# A nanobody against a pentapeptide repeat protein

Target, a pentapeptide repeat-containing protein from Prochlorothrix hollandica: MRFEPVPAEAIRNLSILKAERACVDCNLRNISLKRANFSGVNLEGSNLQTANLAEAVFDNANLSGTNLKYSYLKQISLETSQLVNADLTQANLYEANLKGADLSYATLRSTNLNKANLRDANLTGADLSMTYLRDANLINANLSGVKLCNTVLPDGKVSYEGC

Starting nanobody: QVQLQESGGGLVQAGGSLRLSCAASGSTLRLVGMDWDRQAPGKQRELVATIATTGFIIYADSVKGRFTISRDNAKNTVYLQMNSLKPEDTAVYYCNAAYAIRPGRYIGYWGQGTQVTVSS

A model of the two together, with the target as the first chain:
Amino acid sequence: MRFEPVPAEAIRNLSILKAERACVDCNLRNISLKRANFSGVNLEGSNLQTANLAEAVFDNANLSGTNLKYSYLKQISLETSQLVNADLTQANLYEANLKGADLSYATLRSTNLNKANLRDANLTGADLSMTYLRDANLINANLSGVKLCNTVLPDGKVSYEGC
Amino acid sequence: QVQLQESGGGLVQAGGSLRLSCAASGSTLRLVGMDWDRQAPGKQRELVATIATTGFIIYADSVKGRFTISRDNAKNTVYLQMNSLKPEDTAVYYCNAAYAIRPGRYIGYWGQGTQVTVSS
């Protein structure tokens, strides 16, 4: 576990986010919003690298273009959220709810999506290389154009498609 | 032009109290939050406390239980009540005011700072 301090700028932006329900292109690195409810917030383009959003609710949020690399998103709810072009490299989305989320063109390299609910999600053009999807629910997900190189599929088999 | 006027600093003995204030003026933009940072000689600037327009407050761990941030909406003024002061609280204290420039986008302005010195 890292104990790097949250940047003062990120703490200020978090205070504004809680008040305004929007923070576009904001530095929010290392913040903790564990178990918080931010349904419908607009965080487009924001930097959430290494943020802890475990068990938070971000249903219907706009997270398009966000940097979510190395974030802690275990059991997060992102139902019907927008994550277009989001970077989720090495994020932990274990048991996340992504039902109906728009993850088109997202980078999900080395992401933990084991047991995630991706029912009805849009994954068009997403990069799922080295991603873990064991026991994930992909019913009705749009997988057009996805990269599946070294991807652990819901049944536990490894795909080499797109290598 | 946005102006931030800090006041209330000074010299105080350990265990004493000071109240800082910061009045923001000179903008037609909507004020969305204010905060206090501090910087001791030779150290990095650190956040002390922040208050959003809704009243949501965050304190640094080092000041919890001793410092109280508050605001007067009619005067666009934020206050920092500093109780049980310690020599390690010695620093220049800076006020920041954040304004909305359009939906989801903000700009912050800093004051000139006010010196707080806590003698042992």
């Amino acid at each position: 576990m890292r104990f790097e301090p949250v940047p003062a700028e990120a703490i200020r932006n978090l205070s504004i986010l809680k008040a305004e329900r929007a923070c576009v292109d904001c530095n929010l690195r290392n913040i903790s919003l564990k178990r918080a409810n931010f349904s419908g917030v607009n965080l487009e383009g924001s930097n959430l690298q290494t943020a802890n959003l475990a068990e938070a609710v971000f249903d219907n949020a706009n997270l398009s273009g966000t940097n979510l690399k190395y974030s802690y998103l275990k059991q997060i709810s992102l139902e019907t959220s927008q994550l277009v072009n989001a970077d989720l490299t090495q994020a932990n989305l274990y048991e996340a709810n992504l039902k109906g989320a728009d993850l088109s063109y997202a980078t999900l390299r080395s992401t933990n999506l084991n047991k995630a609910n991706l029912r009805d999600a849009n994954l068009t053009g997403a990069d799922l290389s080295m991603t873990y999807l064991r026991d994930a629910n992909l019913i009705n997900a749009n997988l057009s154009g996805v990269k599946l190189c070294n991807t652990v599929l819901p049944d536990g088999k490894v795909s080499y498609e797109g290598c | 032009q946005v102006q931030l006027q800090e006041s209330g600093g000074g010299l105080v003995q350990a265990g004493g109290s000071l109240r800082l204030s910061c009045a923001a003026s000179g903008s037609t933009l909507r004020l969305v939050g204010m905060d206090w940072d501090r910087q001791a000689p030779g150290k990095q600037r650190e956040l002390v406390a922040t208050i959003a327009t809704t009243g949501f407050i965050i304190y640094a761990d080092s000041v919890k239980g001793r410092f109280t941030i508050s605001r007067d909406n009619a005067k666009n003024t934020v206050y920092l009540q500093m109780n049980s002061l310690k020599p390690e609280d010695t620093a220049v204290y800076y006020c920041n005011a954040a304004y909305a420039i359009r939906p989801g986008r903000y700009i912050g302005y800093w004051g000139q700072g006010t010196q707080v010195t806590v003698s042992s």

The site is a helical stretch of the target from Ala8 to Glu20, followed by a loop carrying Ala22, Cys23, Val24 and Asp25. The nanobody's framework, CDR1 and CDR2 lie against the helical part, while CDR3 reaches the loop. Numbering is sequential along each chain and follows no antibody scheme.

All complexes here are modeled, so every contact and binding outcome is a prediction. Each candidate carries mutations in the nanobody and is compared with the incumbent, the best design so far.

## Along the target's helical face

The first candidate combines Arg30→Ser, Thr53→Ser, Phe56→Tyr and Ile58→Leu, and is predicted to bind far worse. No reliable pose emerges. Serine cannot reproduce Arg30's salt bridge to target Glu20, and the packing of Phe56 and Ile58 on the helix may also suffer, but these effects cannot be separated.

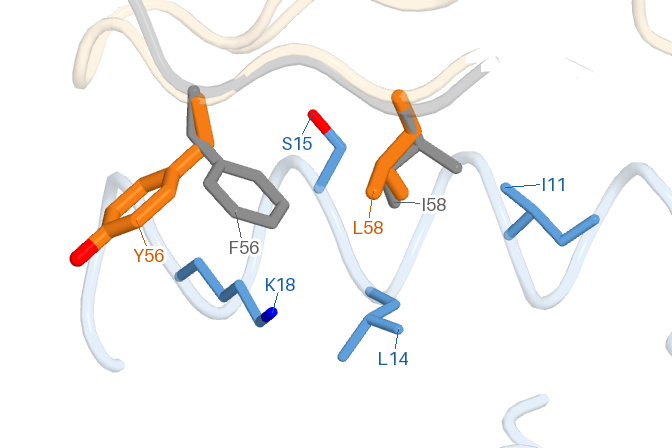
Ile58→Leu and Phe56→Tyr laid onto the starting pose near target Ile11, Leu14, Ser15 and Lys18, with old side chains gray, new ones orange and target residues blue. Only one of the repeated predictions is pictured each time, with dashes for its possible hydrogen bonds; the discussion ignores those that don't recur across predictions.

Asp35→Tyr, Phe56→Trp, Arg105→Ile and Tyr106→Phe together are predicted to be strongly deleterious. The model cannot place this nanobody with confidence. The mutations remove the charges behind two salt bridges, from Asp35 to target Arg12 and from Arg105 to target Asp25, while adding bulk against the helix.

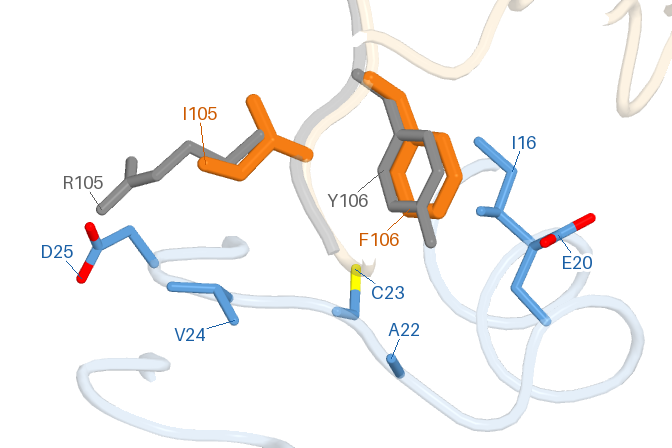
Tyr106→Phe and Arg105→Ile near target Ile16, Glu20 and the Ala22–Asp25 loop.

With Phe56→Leu, Ala98→Gln and Ile107→Thr, the nanobody is predicted to bind better. Leu56 keeps the packing on target Lys18 but lets go of Ser15. Gln98 packs on target Ile16, which the short alanine only grazed, and position 107 makes no lasting contact either way. The longer reach of Gln98 is a plausible but untested explanation. All three mutations enter the incumbent.

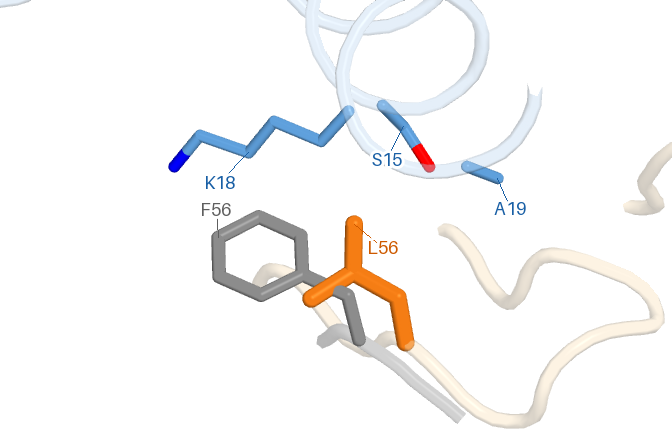
Phe56→Leu beside target Ser15, Lys18 and Ala19.

## CDR3 and its neighbors

Pro103→Arg alone is predicted to be neutral. The proline only brushes target Val24, and the arginine finds no steady partner, so there seems little to gain or lose. The incumbent stays.

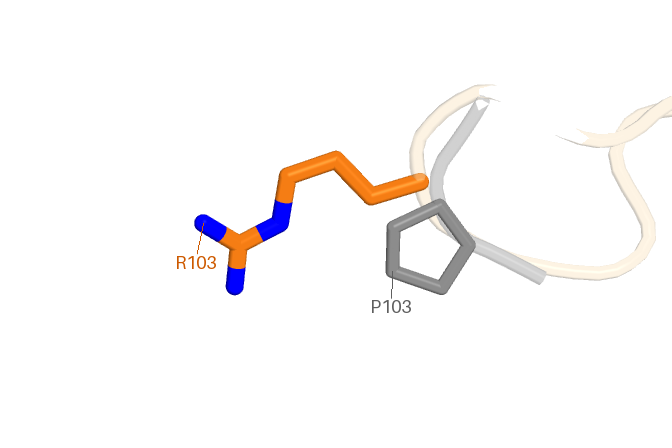
Pro103→Arg, with no target residue close enough to be drawn.

A candidate with Thr50→Ser, Ala52→Tyr and Tyr106→Phe is predicted to bind about as well as the incumbent. Ser50 gives up a marginal contact, while Tyr52 spreads over target Ser15, Ile16 and Ala19. Phe106 still packs on target Ile16 and Glu20, but loses Cys23 and, lacking a hydroxyl, the hydrogen bond to the Ala22 backbone. Gains and losses may cancel, and none of the mutations is kept.

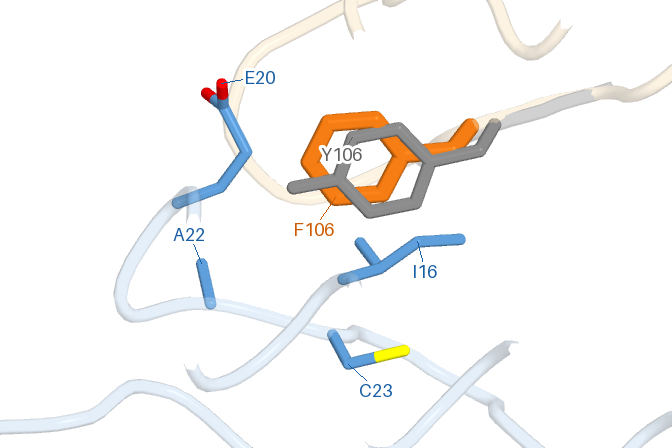
Tyr106→Phe among target Ile16, Glu20, Ala22 and Cys23.

Next come Arg30→Thr, Asp35→Trp, Pro103→Ala and Gly104→Ala, which are predicted to make binding much worse. Without a trustworthy pose, the cause is uncertain. Neither replacement at 30 or 35 can maintain a salt bridge, and tryptophan may be too large to fit beside target Arg12.

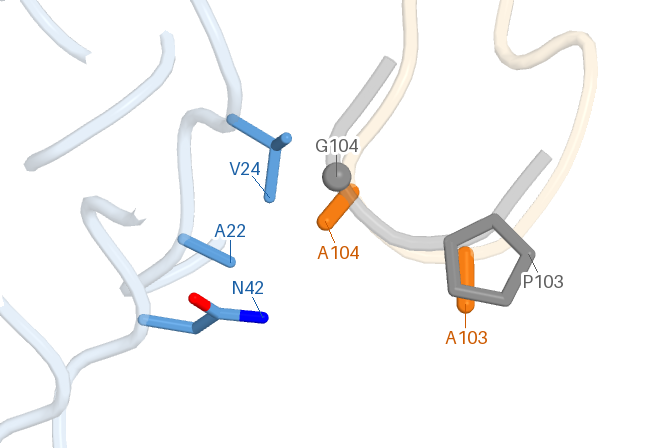
Gly104→Ala and Pro103→Ala near target Ala22, Val24 and Asn42.

Gln98→Lys is predicted to be deleterious. Glutamine's packing on target Ile16 disappears, and the lysine instead hydrogen-bonds to target Asn13, bringing its positive charge close to Arg12. Repulsion and lost packing probably outweigh the new bond, so Gln98 remains.

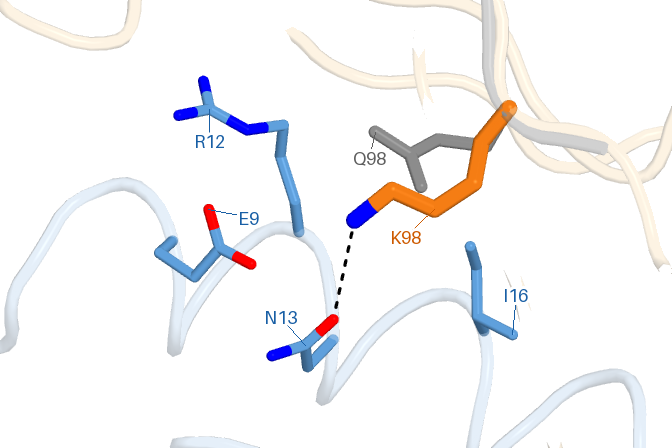
Gln98→Lys near target Glu9, Arg12, Asn13 and Ile16.

The CDR3 mutations Ala100→Ser, Arg102→Gly, Pro103→Arg and Gly104→Asp are jointly predicted to be beneficial. Asp104 keeps glycine's backbone hydrogen bond with target Val24, and adds packing on Ala22 and Val24 and a hydrogen bond to Asn42. Nearby, the nanobody's Tyr106 switches its hydrogen bond from the target's Ala22 backbone to Glu20.

Positions 100, 102 and 103 make little or no contact, so Asp104 is the most visible explanation, although the others could help by reshaping the loop. The incumbent takes all four.

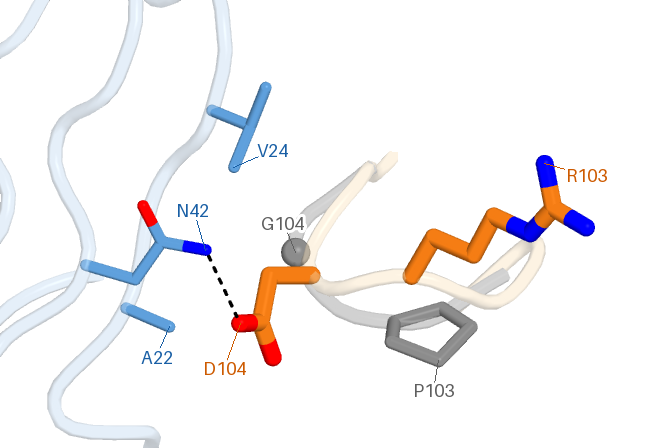
Gly104→Asp and Pro103→Arg near target Ala22, Val24 and Asn42.

## Target Arg12, Glu20 and the adjoining loop

The single mutation Asp35→Ser is predicted to bind better. Serine gives up the salt bridge to target Arg12 but still packs against it, and the nanobody's Asn96 now joins that packing. Framework Asp37 already pairs with this arginine, so a second carboxylate may cost more to strip of water than it repays. Ser35 is carried forward.

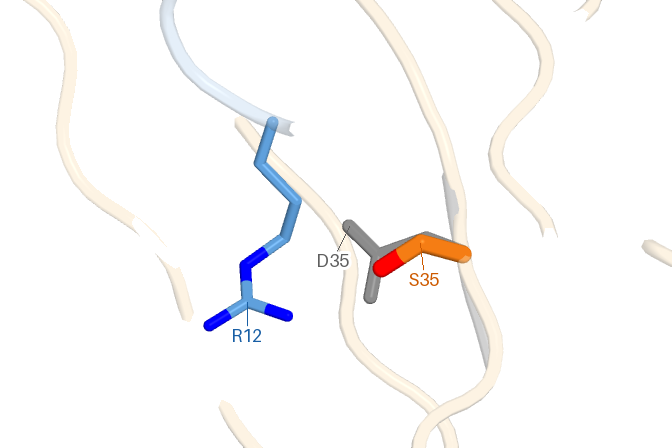
Asp35→Ser beside target Arg12.

Combining Arg30→Lys, Ser35→Pro, Leu56→Glu and Tyr106→His gives a candidate predicted to bind worse. Lys30 preserves the salt bridge to target Glu20. Pro35 still packs on target Arg12, though Asn96 no longer does, and Glu56 packs on target Lys18 without forming a salt bridge. His106 stays on target Ile16 but trades Glu20 and Cys23 for Asn13 and Cys26. That shift is the largest change in contacts and a reasonable suspect.

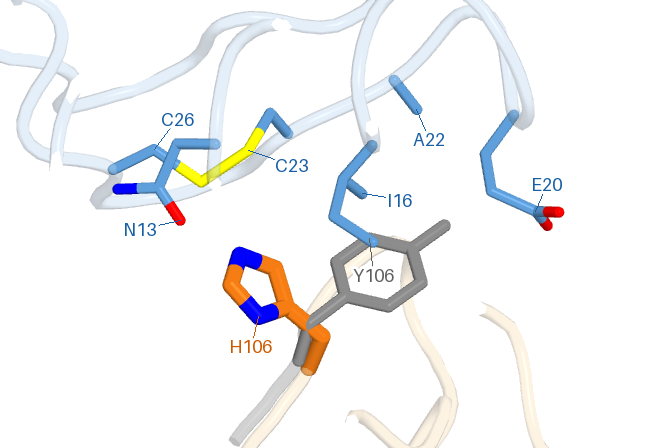
Tyr106→His among target Asn13, Ile16, Glu20, Ala22, Cys23 and Cys26.

For Val32→Tyr, Gln98→Pro and Arg103→Tyr, the prediction is much worse binding. No convincing complex forms in the model. Tyrosine may crowd the space where Val32 meets target Glu20, and proline may both bend the base of CDR3 and forfeit Gln98's packing on target Ile16.

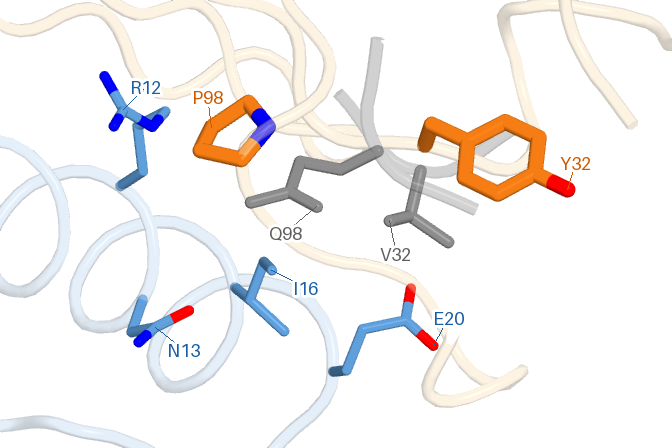
Gln98→Pro and Val32→Tyr laid onto the incumbent's pose near target Arg12, Asn13, Ile16 and Glu20.

Asp104→Glu, Arg105→Tyr and Tyr106→Asn are predicted to be highly deleterious as a set. Glu104 loses the hydrogen bonds to target Val24 and Asn42 and sits near the like-charged Asp25. Tyr105 takes over the patch around target Ile16, Glu20 and Cys23, while Asn106 loses steady contact. The loop appears to have slipped, and a new salt bridge from Arg103 to target Glu44 does not make up for losing the one to Asp25 along with the rest.

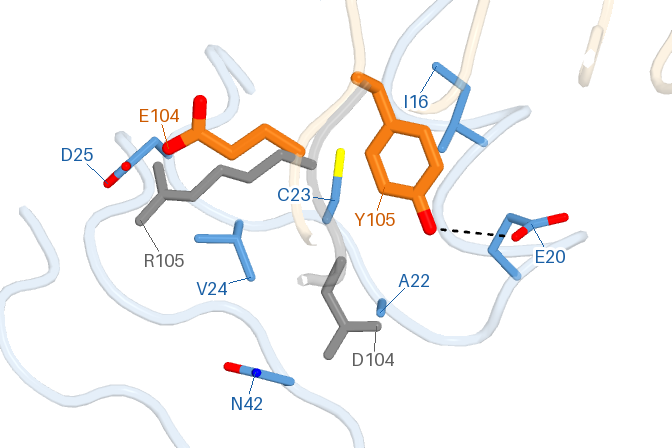
Arg105→Tyr and Asp104→Glu near target Ile16, Glu20, the Ala22–Asp25 loop and Asn42.

## The CDR2 side of the helix

A nanobody carrying Arg30→Tyr, Ile58→Leu and Arg105→Lys is predicted to bind worse. Tyr30 has no steady contact in place of the salt bridge to target Glu20, and Tyr106 loses its hydrogen bond to the same glutamate. Leu58 keeps target Ser15 but misses Ile11. Lys105 preserves both arginine contacts, with target Val24 and Asp25, which points suspicion toward the other two mutations.

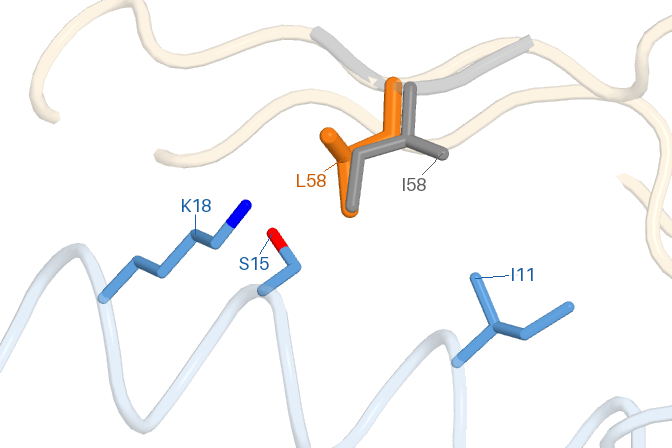
Ile58→Leu near target Ile11, Ser15 and Lys18.

Leu56→Tyr, Ile58→Leu, Asp104→Gly and Gly108→Ser together are predicted to be deleterious. Tyr56 adds packing on target Ser15 and a hydrogen bond to Lys18, Leu58 this time holds both Ile11 and Ser15, and Ser108 stays off the target. Gly104, however, retains only the backbone bond to target Val24, and Tyr106 swings back from Glu20 to the Ala22 backbone. This reverses the contacts that arrived with Asp104, supporting its importance without isolating it.

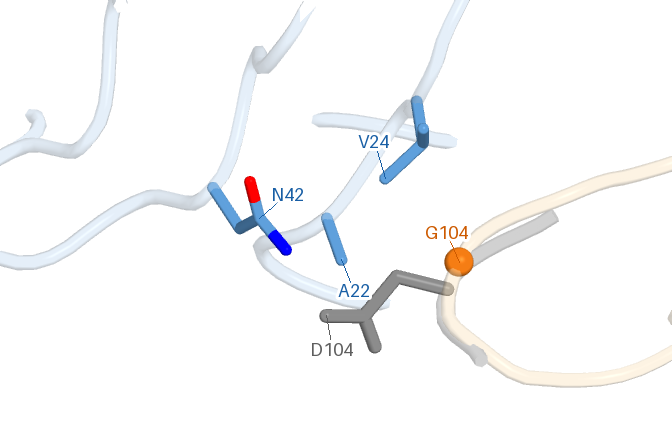
Asp104→Gly near target Ala22, Val24 and Asn42.

## CDR3 where helix meets loop

On its own, Tyr106→Asn is predicted to bind far worse. Tyrosine packs across target Ile16, Glu20 and Cys23 and hydrogen-bonds to Glu20, whereas asparagine keeps only Ile16. The small amide presumably cannot span this patch, even with the nanobody's Val32 now also packing on Ile16.

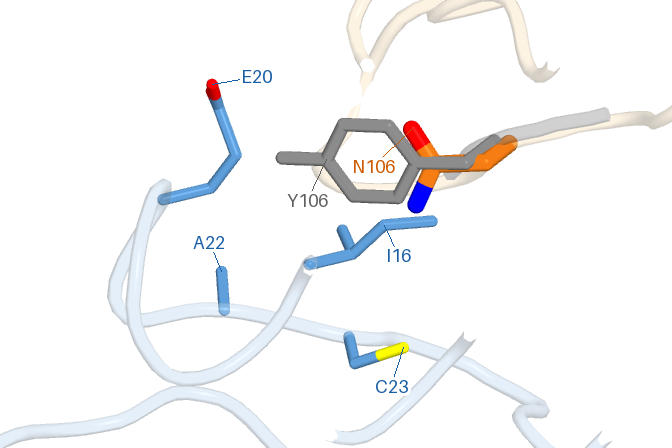
Tyr106→Asn among target Ile16, Glu20, Ala22 and Cys23.

Tyr106→Arg is predicted to be strongly deleterious too. Arginine might be expected to pair with target Glu20, but it hydrogen-bonds to Asn13 and packs on Ile16, leaving Glu20 and Cys23. Length alone seems no substitute for a broad ring in the right place.

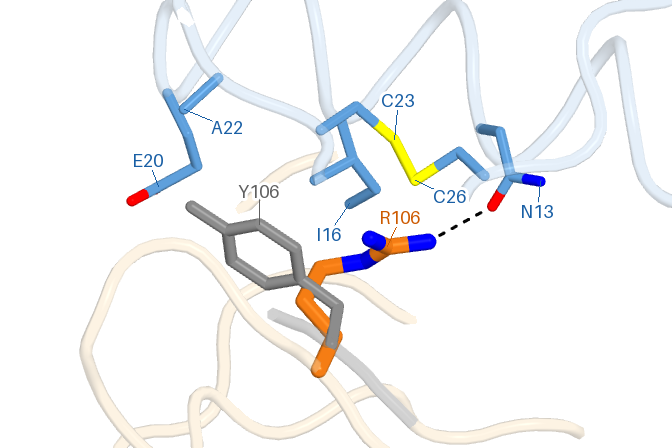
Tyr106→Arg among target Asn13, Ile16, Glu20, Ala22, Cys23 and Cys26.

Much worse binding is predicted for Arg105→Tyr alone. The tyrosine still packs on target Val24, but the salt bridge to Asp25 is gone, and the nanobody's Val32 loses its packing on target Glu20. Since the Val24 contact survives, the positive charge is probably what this position most needs.

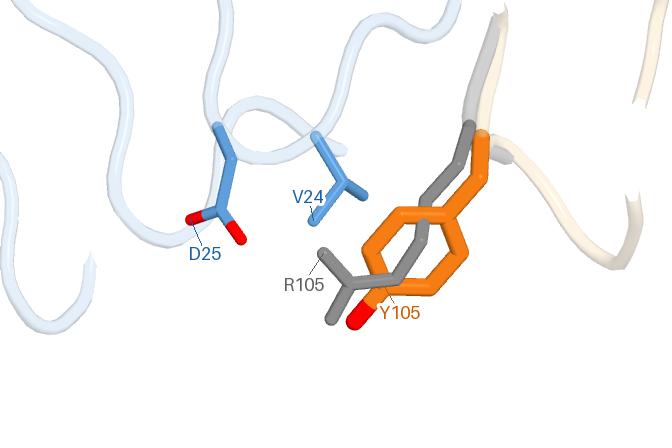
Arg105→Tyr beside target Val24 and Asp25.

The Asp104→Tyr candidate is predicted to bind worse. Tyrosine retains the packing on target Ala22 and Val24 and the backbone hydrogen bond, but loses the bond to Asn42, and Val32 again comes off target Glu20. Glycine and glutamate also miss Asn42, suggesting that aspartate's short reach suits this partner.

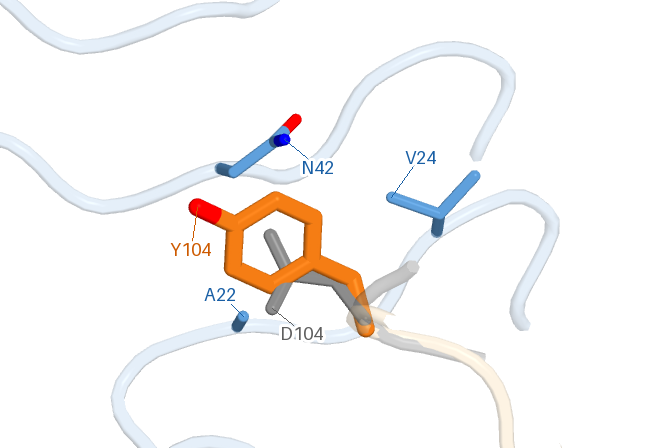
Asp104→Tyr near target Ala22, Val24 and Asn42.

## The whole interface

The best design is the incumbent established by Asp35→Ser, which also carries Phe56→Leu, Ala98→Gln, Ala100→Ser, Arg102→Gly, Pro103→Arg, Gly104→Asp and Ile107→Thr. It is predicted to bind far better than the starting nanobody, with a confidently modeled interface.

Final nanobody: QVQLQESGGGLVQAGGSLRLSCAASGSTLRLVGMSWDRQAPGKQRELVATIATTGLIIYADSVKGRFTISRDNAKNTVYLQMNSLKPEDTAVYYCNAQYSIGRDRYTGYWGQGTQVTVSS

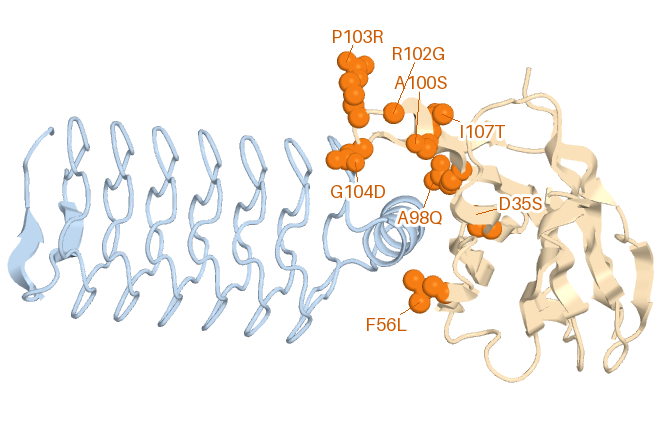
The final complex, with the target pale blue, the nanobody pale orange and side chains that differ from the start shown as orange spheres.

The predictions most clearly favor three adjacent CDR3 residues: aspartate at 104 to reach target Asn42, a positive charge at 105 for target Asp25, and an aromatic ring at 106 spanning target Ile16, Glu20 and Cys23. Tyrosine also supplies a hydrogen bond there, although phenylalanine is tolerated in one combination.

Around target Arg12, they favor small, neutral Ser35 beside the untested Asp37 salt bridge, with uncharged Gln98 on neighboring Ile16. Evidence from combined mutations suggests keeping a positive residue at 30 for target Glu20 and aliphatic residues at 56 and 58 along the helix.

The predictions argue against lysine at 98, asparagine or arginine at 106, and tyrosine at 104 or 105. Bulky aromatics at 32 or 35 also look risky, though they appear only alongside other mutations.